Client: The target is a thermonuclease family protein: MLIIGIVLLLFQSPEYTGTIIHVTDGDTFVLQCEQGSIKIRMDGIDAPEKDQPFGSESTNFMKQYLYKKSTVKTNGVDRYGRTIGTLYVDGININLLSVQKGYSWHFKKYSSDPELSSAEVQAKKEKKGLWEDPDAIAPWEWRKLNSK

The starting antibody Fv is: VH: EVQLQESGPSLVKPSQTLSLTCSVTGDSLTGPALSWIRKFPGNKLEYMGYIYRNVPPYYHPSLKSRISITRDTSKNQYYLQLNSVTTEDTATYYCARISLRYWGQGTSVTVSS VL: DIVLTQSPATLSVTPGDSVSLSCRASQSVGKLLHWYQQKSHESPRLLIKYASTLLSGIPSRFSGSGSGTDFTLSINSVETEDFGMYFCQQVKSNNRTFGGGTKLEIK

Predicted complex (target, then binder):
């Protein structure tokens, strides 16, 4: 009983510290750390697809963090085997910054994070990034429109 | 109200560089992407490319070797250069913004010796 | 490149007629297709985005349908201000190819 309680308190969600060596798109990158190369899907956000409008711009926003020392706070693995996590660079939450600057959407299907929701509302109100286009389409809707 | 105005020469000789300016008013200097589109004689439209802030421009592959799209944020102006023009580049040139909702009036360019 | 073929090239109608304009894509674009109107001496105007979504301020007599490779712009009871050119545009790829256009003219 007590030993199990102590073991549970000593284990926290894994954090990986490393260097971003590849940016796949606006919400997916590869972290090189002591454990090897880990493919990270950014938690709670959805960036425009590579071929979707604003996709290149979202990808280029993430490319500014190439080769930077980074920390990822993990939150599980998705059904495709990707590590889900939150990216920190110089103490700044990049998942949140991406939404604040209008480079990603809050992915409400998989996240109820009120900070991401508030950031999206504010970015939309201020017409940041992708919100400069009144015809902006969410990546999950674009994927639906493209599959028909 | 967003307004776009194309300007530049109406006549360019073959093998020269076509240079056009798009002036934008009523919108943010750092505003949404700006596209260049042209309409040929016979009413065919061609999407040429776009620029968004400091992101590298997108160019249509058929033009990639001879097109340049740039901007000057201090003047809220965008520029199109098309190198080595031929008579086939004779067209009306448009700049457009916000998912092609806002278009300039267009400027007619003839390439002729 | 995705090629868009519009038909007919010219459509002559009397005001009050209902018409359909066709756009066919050389490969599937899903619903990633827009429709534009261009009247004489004017710039193009976006009418319909993503195959079927009518833009604010466009008359309800305009509608769009289709997906994949076959798309239709319909005008129910054509009005005199509707005469002009109509273009489809694919937005699946960054090439953003336009169709060759359909001219809608008075009979």
């Amino acid at each position: 009983m007590l030993i199990i309680g102590i073991v549970l308190l000593l284990f926290q969600s894994p954090e990986y510290t490393g260097t971003i060596i590849h940016v796949t798109d606006g919400d997916t990158f590869v972290l090189q750390c002591e454990q090897g190369s880990i493919k990270i899907r950014m938690d709670g956000i959805d960036a425009p697809e590579k071929d979707q409008p604003f996709g290149s711009e979202s990808t280029n926003f993430m490319k500014q963090y190439l080769y930077k020392k980074s920390t990822v706070k993990t939150n599980g693995v998705d059904r495709y085997g990707r590590t889900i996590g939150t990216l920190y660079v110089d103490g700044i939450n990049i998942n949140l910054l991406s939404v604040q600057k209008g480079y990603s959407w809050h992915f409400k299907k998989y996240s109820s994070d009120p900070e991401l929701s508030s950031a999206e509302v504010q970015a939309k109100k201020e017409k940041k990034g992708l919100w400069e286009d009144p015809d902006a389409i969410a990546p999950w809707e674009w994927r639906k429109l493209n599959s028909k | 109200e967003v307004q776009l105005q194309e300007s530049g020469p109406s006549l360019v000789k073959p093998s020269q560089t076509l240079s056009l300016t798009c002036s934008v008013t009523g919108d943010s200097l750092t505003g949404p992407a700006l596209s260049w589109i042209r309409k040929f004689p016979g009413n065919k439209l061609e999407y040429m490319g776009y620029i968004y802030r400091n992101v590298p421009p997108y160019y249509h592959p058929s033009l990639k070797s001879r097109i340049s799209i740039t901007r000057d944020t201090s003047k809220n102006q965008y520029y199109l250069q098309l190198n080595s023009v031929t008579t086939e580049d004779t067209a009306t040139y448009y700049c457009a913004r916000i998912s092609l909702r806002y278009w300039g009036q267009g400027t007619s360019v003839t390439v002729s010796s | 490149d995705i090629v868009l073929t519009q038909s007919p090239a010219t459509l002559s109608v009397t005001p009050g007629d209902s018409v359909s304009l066709s756009c066919r894509a050389s490969q599937s674009v899903g619903k990633l297709l827009h429709w534009y109107q261009q009247k004489s001496h004017e710039s193009p105007r976006l009418l319909i985005k993503y195959a079927s979504t009518l833009l604010s301020g466009i008359p309800s007599r305009f509608s769009g349908s289709g997906s994949g490779t076959d798309f239709t712009l319909s005008i129910n009871s054509v009005e005199t201000e509707d005469f002009g050119m109509y273009f489809c545009q694919q937005v699946k790829s960054n090439n953003r190819t336009f169709g060759g256009g359909t001219k809608l003219e008075i009979k």

Where do they meet?

Consultant: The heavy chain (HC) covers target Phe54, Glu57 and the acidic stretch from Glu132 to Asp135. The light chain (LC) reaches Asp135, Ile137 and the helix bearing Trp142, Leu145 and Asn146. Antibody residues carry HC or LC and are numbered sequentially along each chain; unprefixed residues are the target's. All structures and outcomes here come from computation rather than measurement.

Client: What does LC V29T+K92Y do?

Consultant: LC Val29 grazes Leu145 and Asn146, and LC Lys92 grazes Asp51, Trp142 and Asn146. The mutant is predicted to be severely damaging. No reliable pose emerges, so neither swap can be singled out.

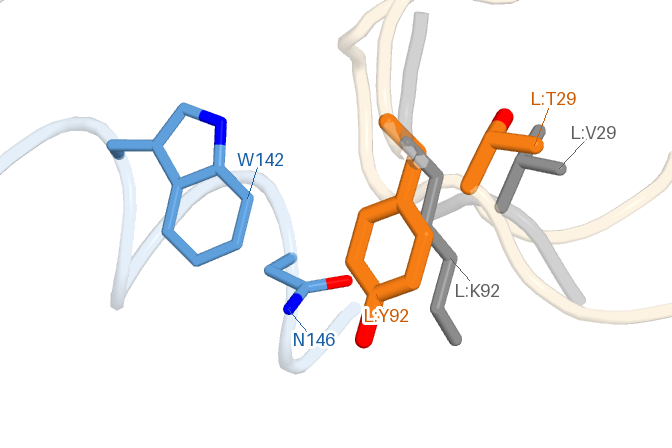
LC V29T+K92Y overlaid on the parent pose near Trp142 and Asn146, with old side chains gray, new ones orange and target residues blue. Here and below, any dashes link polar atoms that lie close in one sampled model; a bond that most other predictions lack is treated as absent in the text.

Client: And HC Y52F+N54G?

Consultant: In CDR-H2, HC Tyr52 rests against Phe54, Glu57 and Glu132, hydrogen-bonding to the last; HC Asn54 has no steady contact. This pair is far superior by the score and becomes the parent sequence, the basis for comparison and further swaps. HC Phe52 lies against Phe54, Leu130, Glu132 and Asp133, while HC Ala33 and the HC Arg53 backbone gain contacts with Glu132. Glycine may help the loop settle, but the two effects are not separated.

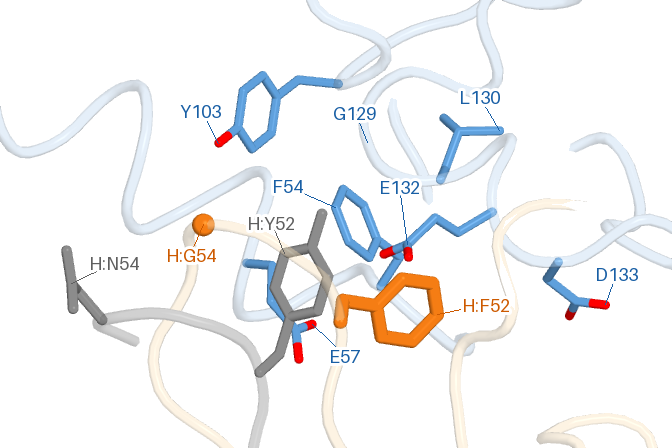
HC Y52F+N54G with Phe54, Leu130, Glu132 and Asp133.

Client: What about LC S93K?

Consultant: LC Ser93, in CDR-L3, only brushes Asp51. The swap is predicted to be advantageous and is kept. Lysine forms a salt bridge with Asp51, probably because it supplies the reach and charge that serine lacks.

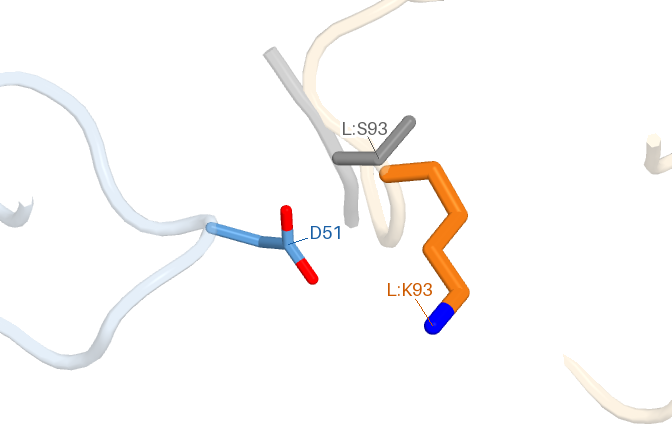
LC S93K beside Asp51.

Client: How does HC A33P+R53Y fare?

Consultant: HC Ala33, in CDR-H1, and HC Arg53 both hydrogen-bond to Glu132 through their backbones, and the arginine adds a salt bridge. The mutant is far inferior by the score and is dropped. It has no dependable pose. Proline removes a backbone NH and tyrosine a positive charge; either could matter.

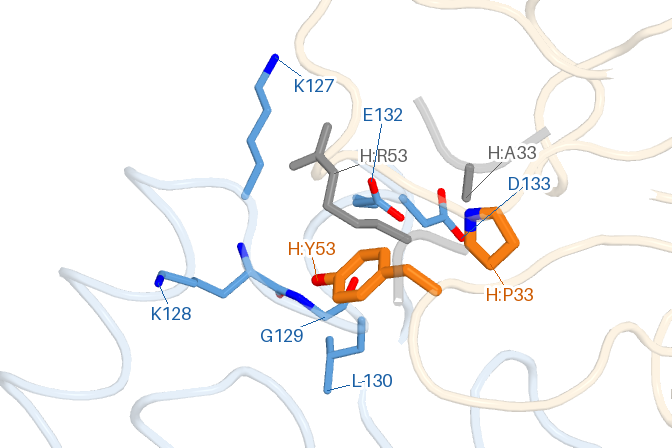
HC A33P+R53Y overlaid on the parent pose near Lys127 and Glu132.

Client: And HC F52Q + LC G30Y?

Consultant: HC Phe52 touches Phe54, Leu130, Glu132 and Asp133; LC Gly30, in CDR-L1, skims Leu145, Asn146 and Lys148. The pair is predicted to be very damaging. The pose shifts, and although LC Tyr30 meets Asn146, HC Gln52 retains only Phe54 and HC Ala33 loses Glu132. Lost ring packing and added bulk are both plausible causes.

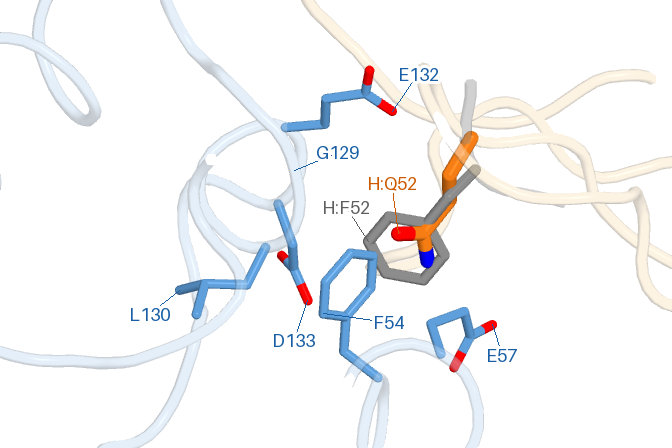
HC F52Q with Phe54, Leu130 and Glu132.

Client: What about HC F52H alone?

Consultant: It replaces the same ring between Phe54 and Leu130, and is far inferior by the score. Histidine keeps Phe54 and hydrogen-bonds to Glu132, but gives up the other packing. A smaller, polar ring apparently fills this spot poorly.

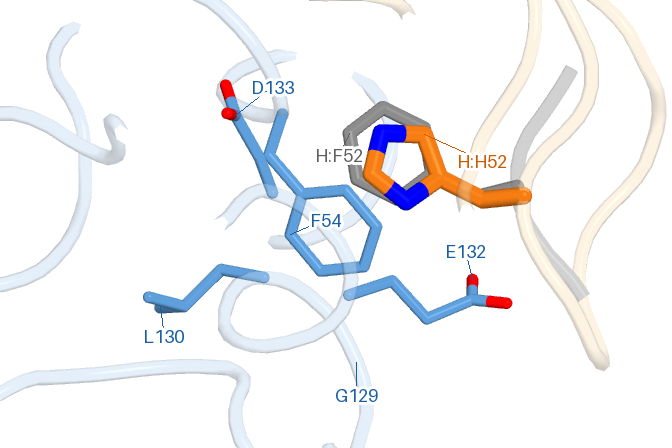
HC F52H with Phe54, Leu130 and Glu132.

Client: And LC G30D?

Consultant: LC Gly30 lightly touches Leu145, Asn146 and Lys148. Aspartate is predicted to be highly damaging. No trustworthy pose results; perhaps the loop needs glycine's small size or flexibility.

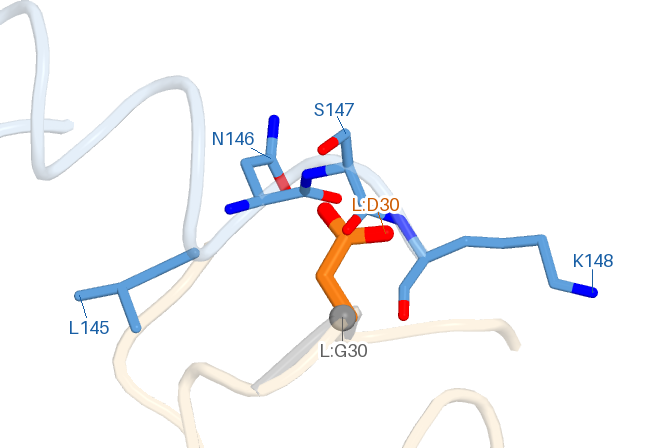
LC G30D overlaid on the parent pose near Leu145, Asn146 and Lys148.

Client: What happens with HC R101D?

Consultant: HC Arg101, in CDR-H3, lies against Asp135 and forms a salt bridge with it. The charge reversal is superior by the score and joins the parent sequence. HC Asp101 has no steady target contact, but LC Lys49 gains a salt bridge to Asp135 and HC Ser99 meets Pro134. Removing arginine may free Asp135 for the light chain.

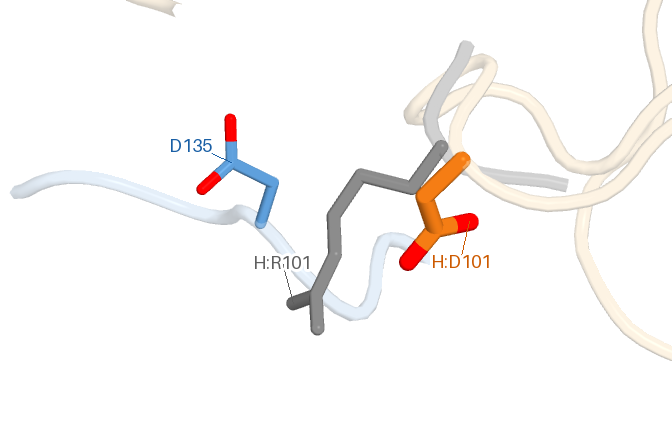
HC R101D with Asp135.

Client: And HC A33D?

Consultant: HC Ala33 sits against Glu132 and hydrogen-bonds to it through the backbone. The swap is predicted to be strongly damaging. There is no reliable pose, but a larger, negative side chain would probably crowd and repel Glu132.

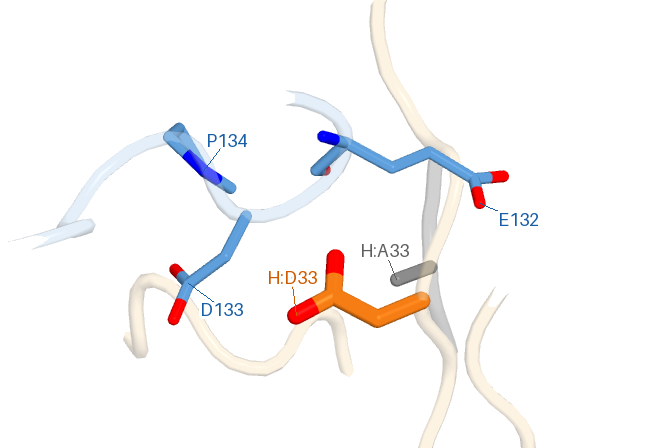
HC A33D overlaid on the parent pose near Glu132, Asp133 and Pro134.

Client: How about HC R53K?

Consultant: HC Arg53 now hydrogen-bonds to the Lys127 backbone and, through its own backbone, to Glu132. Lysine is predicted to be tolerated, without gain, so the parent sequence stands. The Glu132 bond survives while the Lys127 bond goes, suggesting the latter is dispensable.

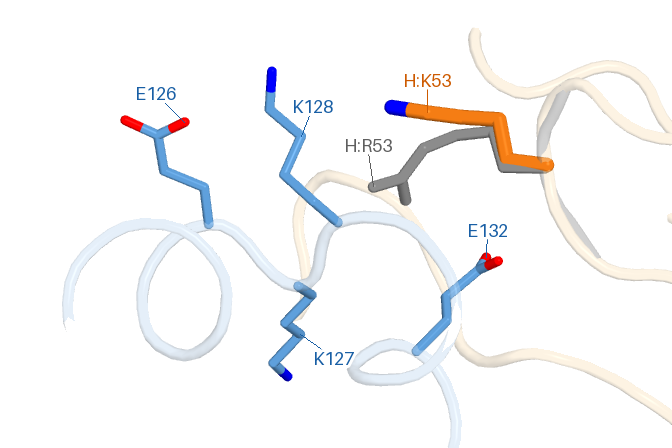
HC R53K with Lys127 and Glu132.

Client: And HC F52R + LC V29I?

Consultant: HC Phe52 covers the patch around Phe54 and Leu130, while LC Val29 grazes Leu145 and Asn146. The mutant is inferior by the score. HC Arg52 keeps Phe54, bonds to the Gly129 backbone and forms a salt bridge with Asp133; LC Ile29 touches what valine does. The polar bonds may not repay the lost packing, though neither swap is isolated.

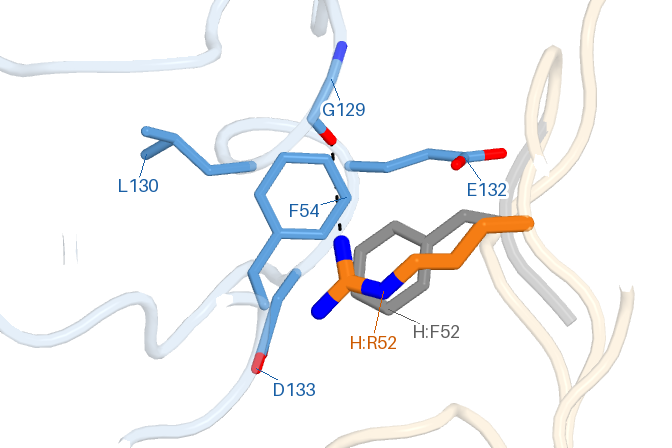
HC F52R with Phe54, Gly129 and Asp133.

Client: What does LC N94Y do?

Consultant: LC Asn94, in CDR-L3, brushes Asp51, Gln52, Pro53 and Ser56. The mutant is about level by the score and is not kept. Tyrosine packs against Asp51, Gln52 and Ser56 and hydrogen-bonds to the nearby target backbone. These added contacts leave the lack of gain unexplained.

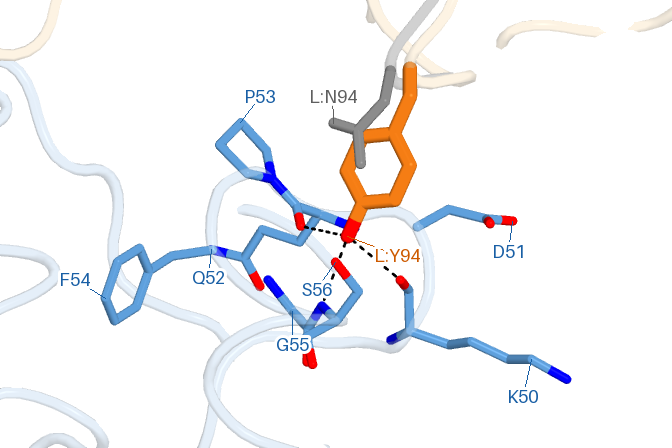
LC N94Y with Asp51, Gln52 and Ser56.

Client: And HC T30E?

Consultant: HC Thr30, in CDR-H1, makes no lasting contact. Glutamate is predicted to be tolerated, with no advantage, and is left out. It finds no partner either, which probably explains the indifference.

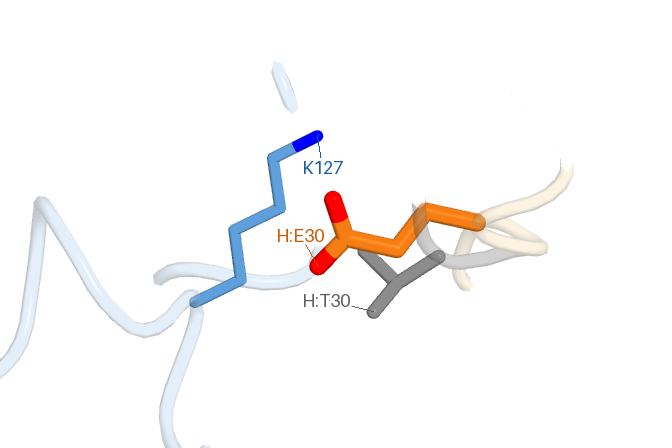
HC T30E with Lys127.

Client: What about HC F52Y?

Consultant: HC Phe52 still contacts Phe54, Leu130, Glu132 and Asp133. Restoring tyrosine is roughly neutral by the score, so phenylalanine stays. Tyrosine packs against Phe54 and Glu132, and either ring seems to serve. The earlier gain may therefore owe something to HC N54G, although the background now differs.

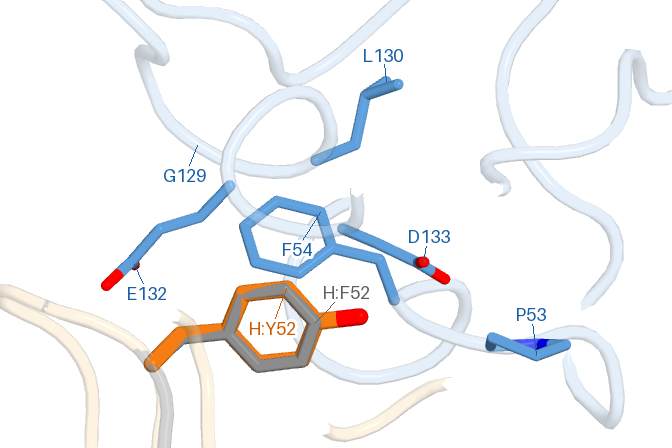
HC F52Y with Phe54, Leu130 and Glu132.

Client: And HC F52R + LC Y50F?

Consultant: HC Phe52 holds that same patch; LC Tyr50, in CDR-L2, hydrogen-bonds to Asp135 and leans on Ile137 and Leu145. The combination is predicted to be severely damaging. HC Arg52 forms a salt bridge with Glu132 and bonds to the Gly129 and Leu130 backbones. LC Phe50 keeps its packing but loses the Asp135 bond. The HC Ala33 bond to Glu132 and the LC Lys93 bridge to Asp51 also disappear. Either swap could contribute.

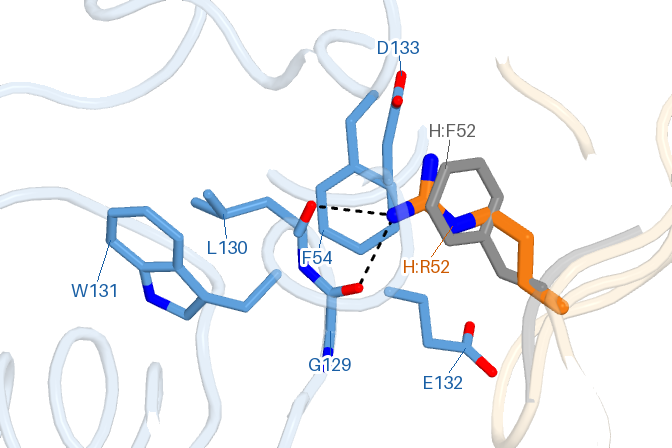
HC F52R with Phe54, Gly129, Leu130 and Glu132.

Client: Which design is best overall?

Consultant: HC Y52F+N54G+R101D with LC S93K, which is far superior to the start by the score and has a confidently predicted interface: VH: EVQLQESGPSLVKPSQTLSLTCSVTGDSLTGPALSWIRKFPGNKLEYMGYIFRGVPPYYHPSLKSRISITRDTSKNQYYLQLNSVTTEDTATYYCARISLDYWGQGTSVTVSS VL: DIVLTQSPATLSVTPGDSVSLSCRASQSVGKLLHWYQQKSHESPRLLIKYASTLLSGIPSRFSGSGSGTDFTLSINSVETEDFGMYFCQQVKKNNRTFGGGTKLEIK

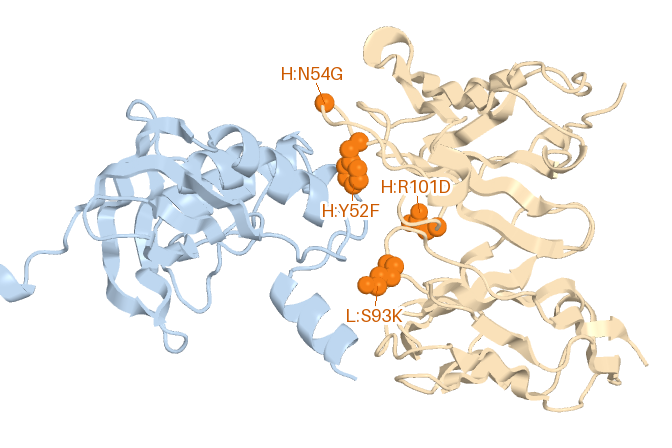
The final complex, with the target pale blue, the antibody pale orange and side chains that differ from the start as orange spheres.

Client: So what does this target want from a binder?

Consultant: The predictions favor phenylalanine or tyrosine at HC 52 against Phe54, in a loop with HC Gly54. They favor holding Glu132 with small HC Ala33 and the backbone of HC 53, where arginine or lysine serves. On the light chain, they favor LC Lys93 opposite Asp51, LC Leu32 and LC Tyr50 against Leu145, and LC Lys49 paired with Asp135, with aspartate rather than arginine at HC 101.

They disfavor histidine at HC 52 and aspartate at HC 33 or LC 30. Glutamine or arginine at HC 52, proline at HC 33 and the other swaps in the damaging pairs are suspect, though untested alone. Extra hydrogen bonds and salt bridges do not by themselves ensure better predicted binding.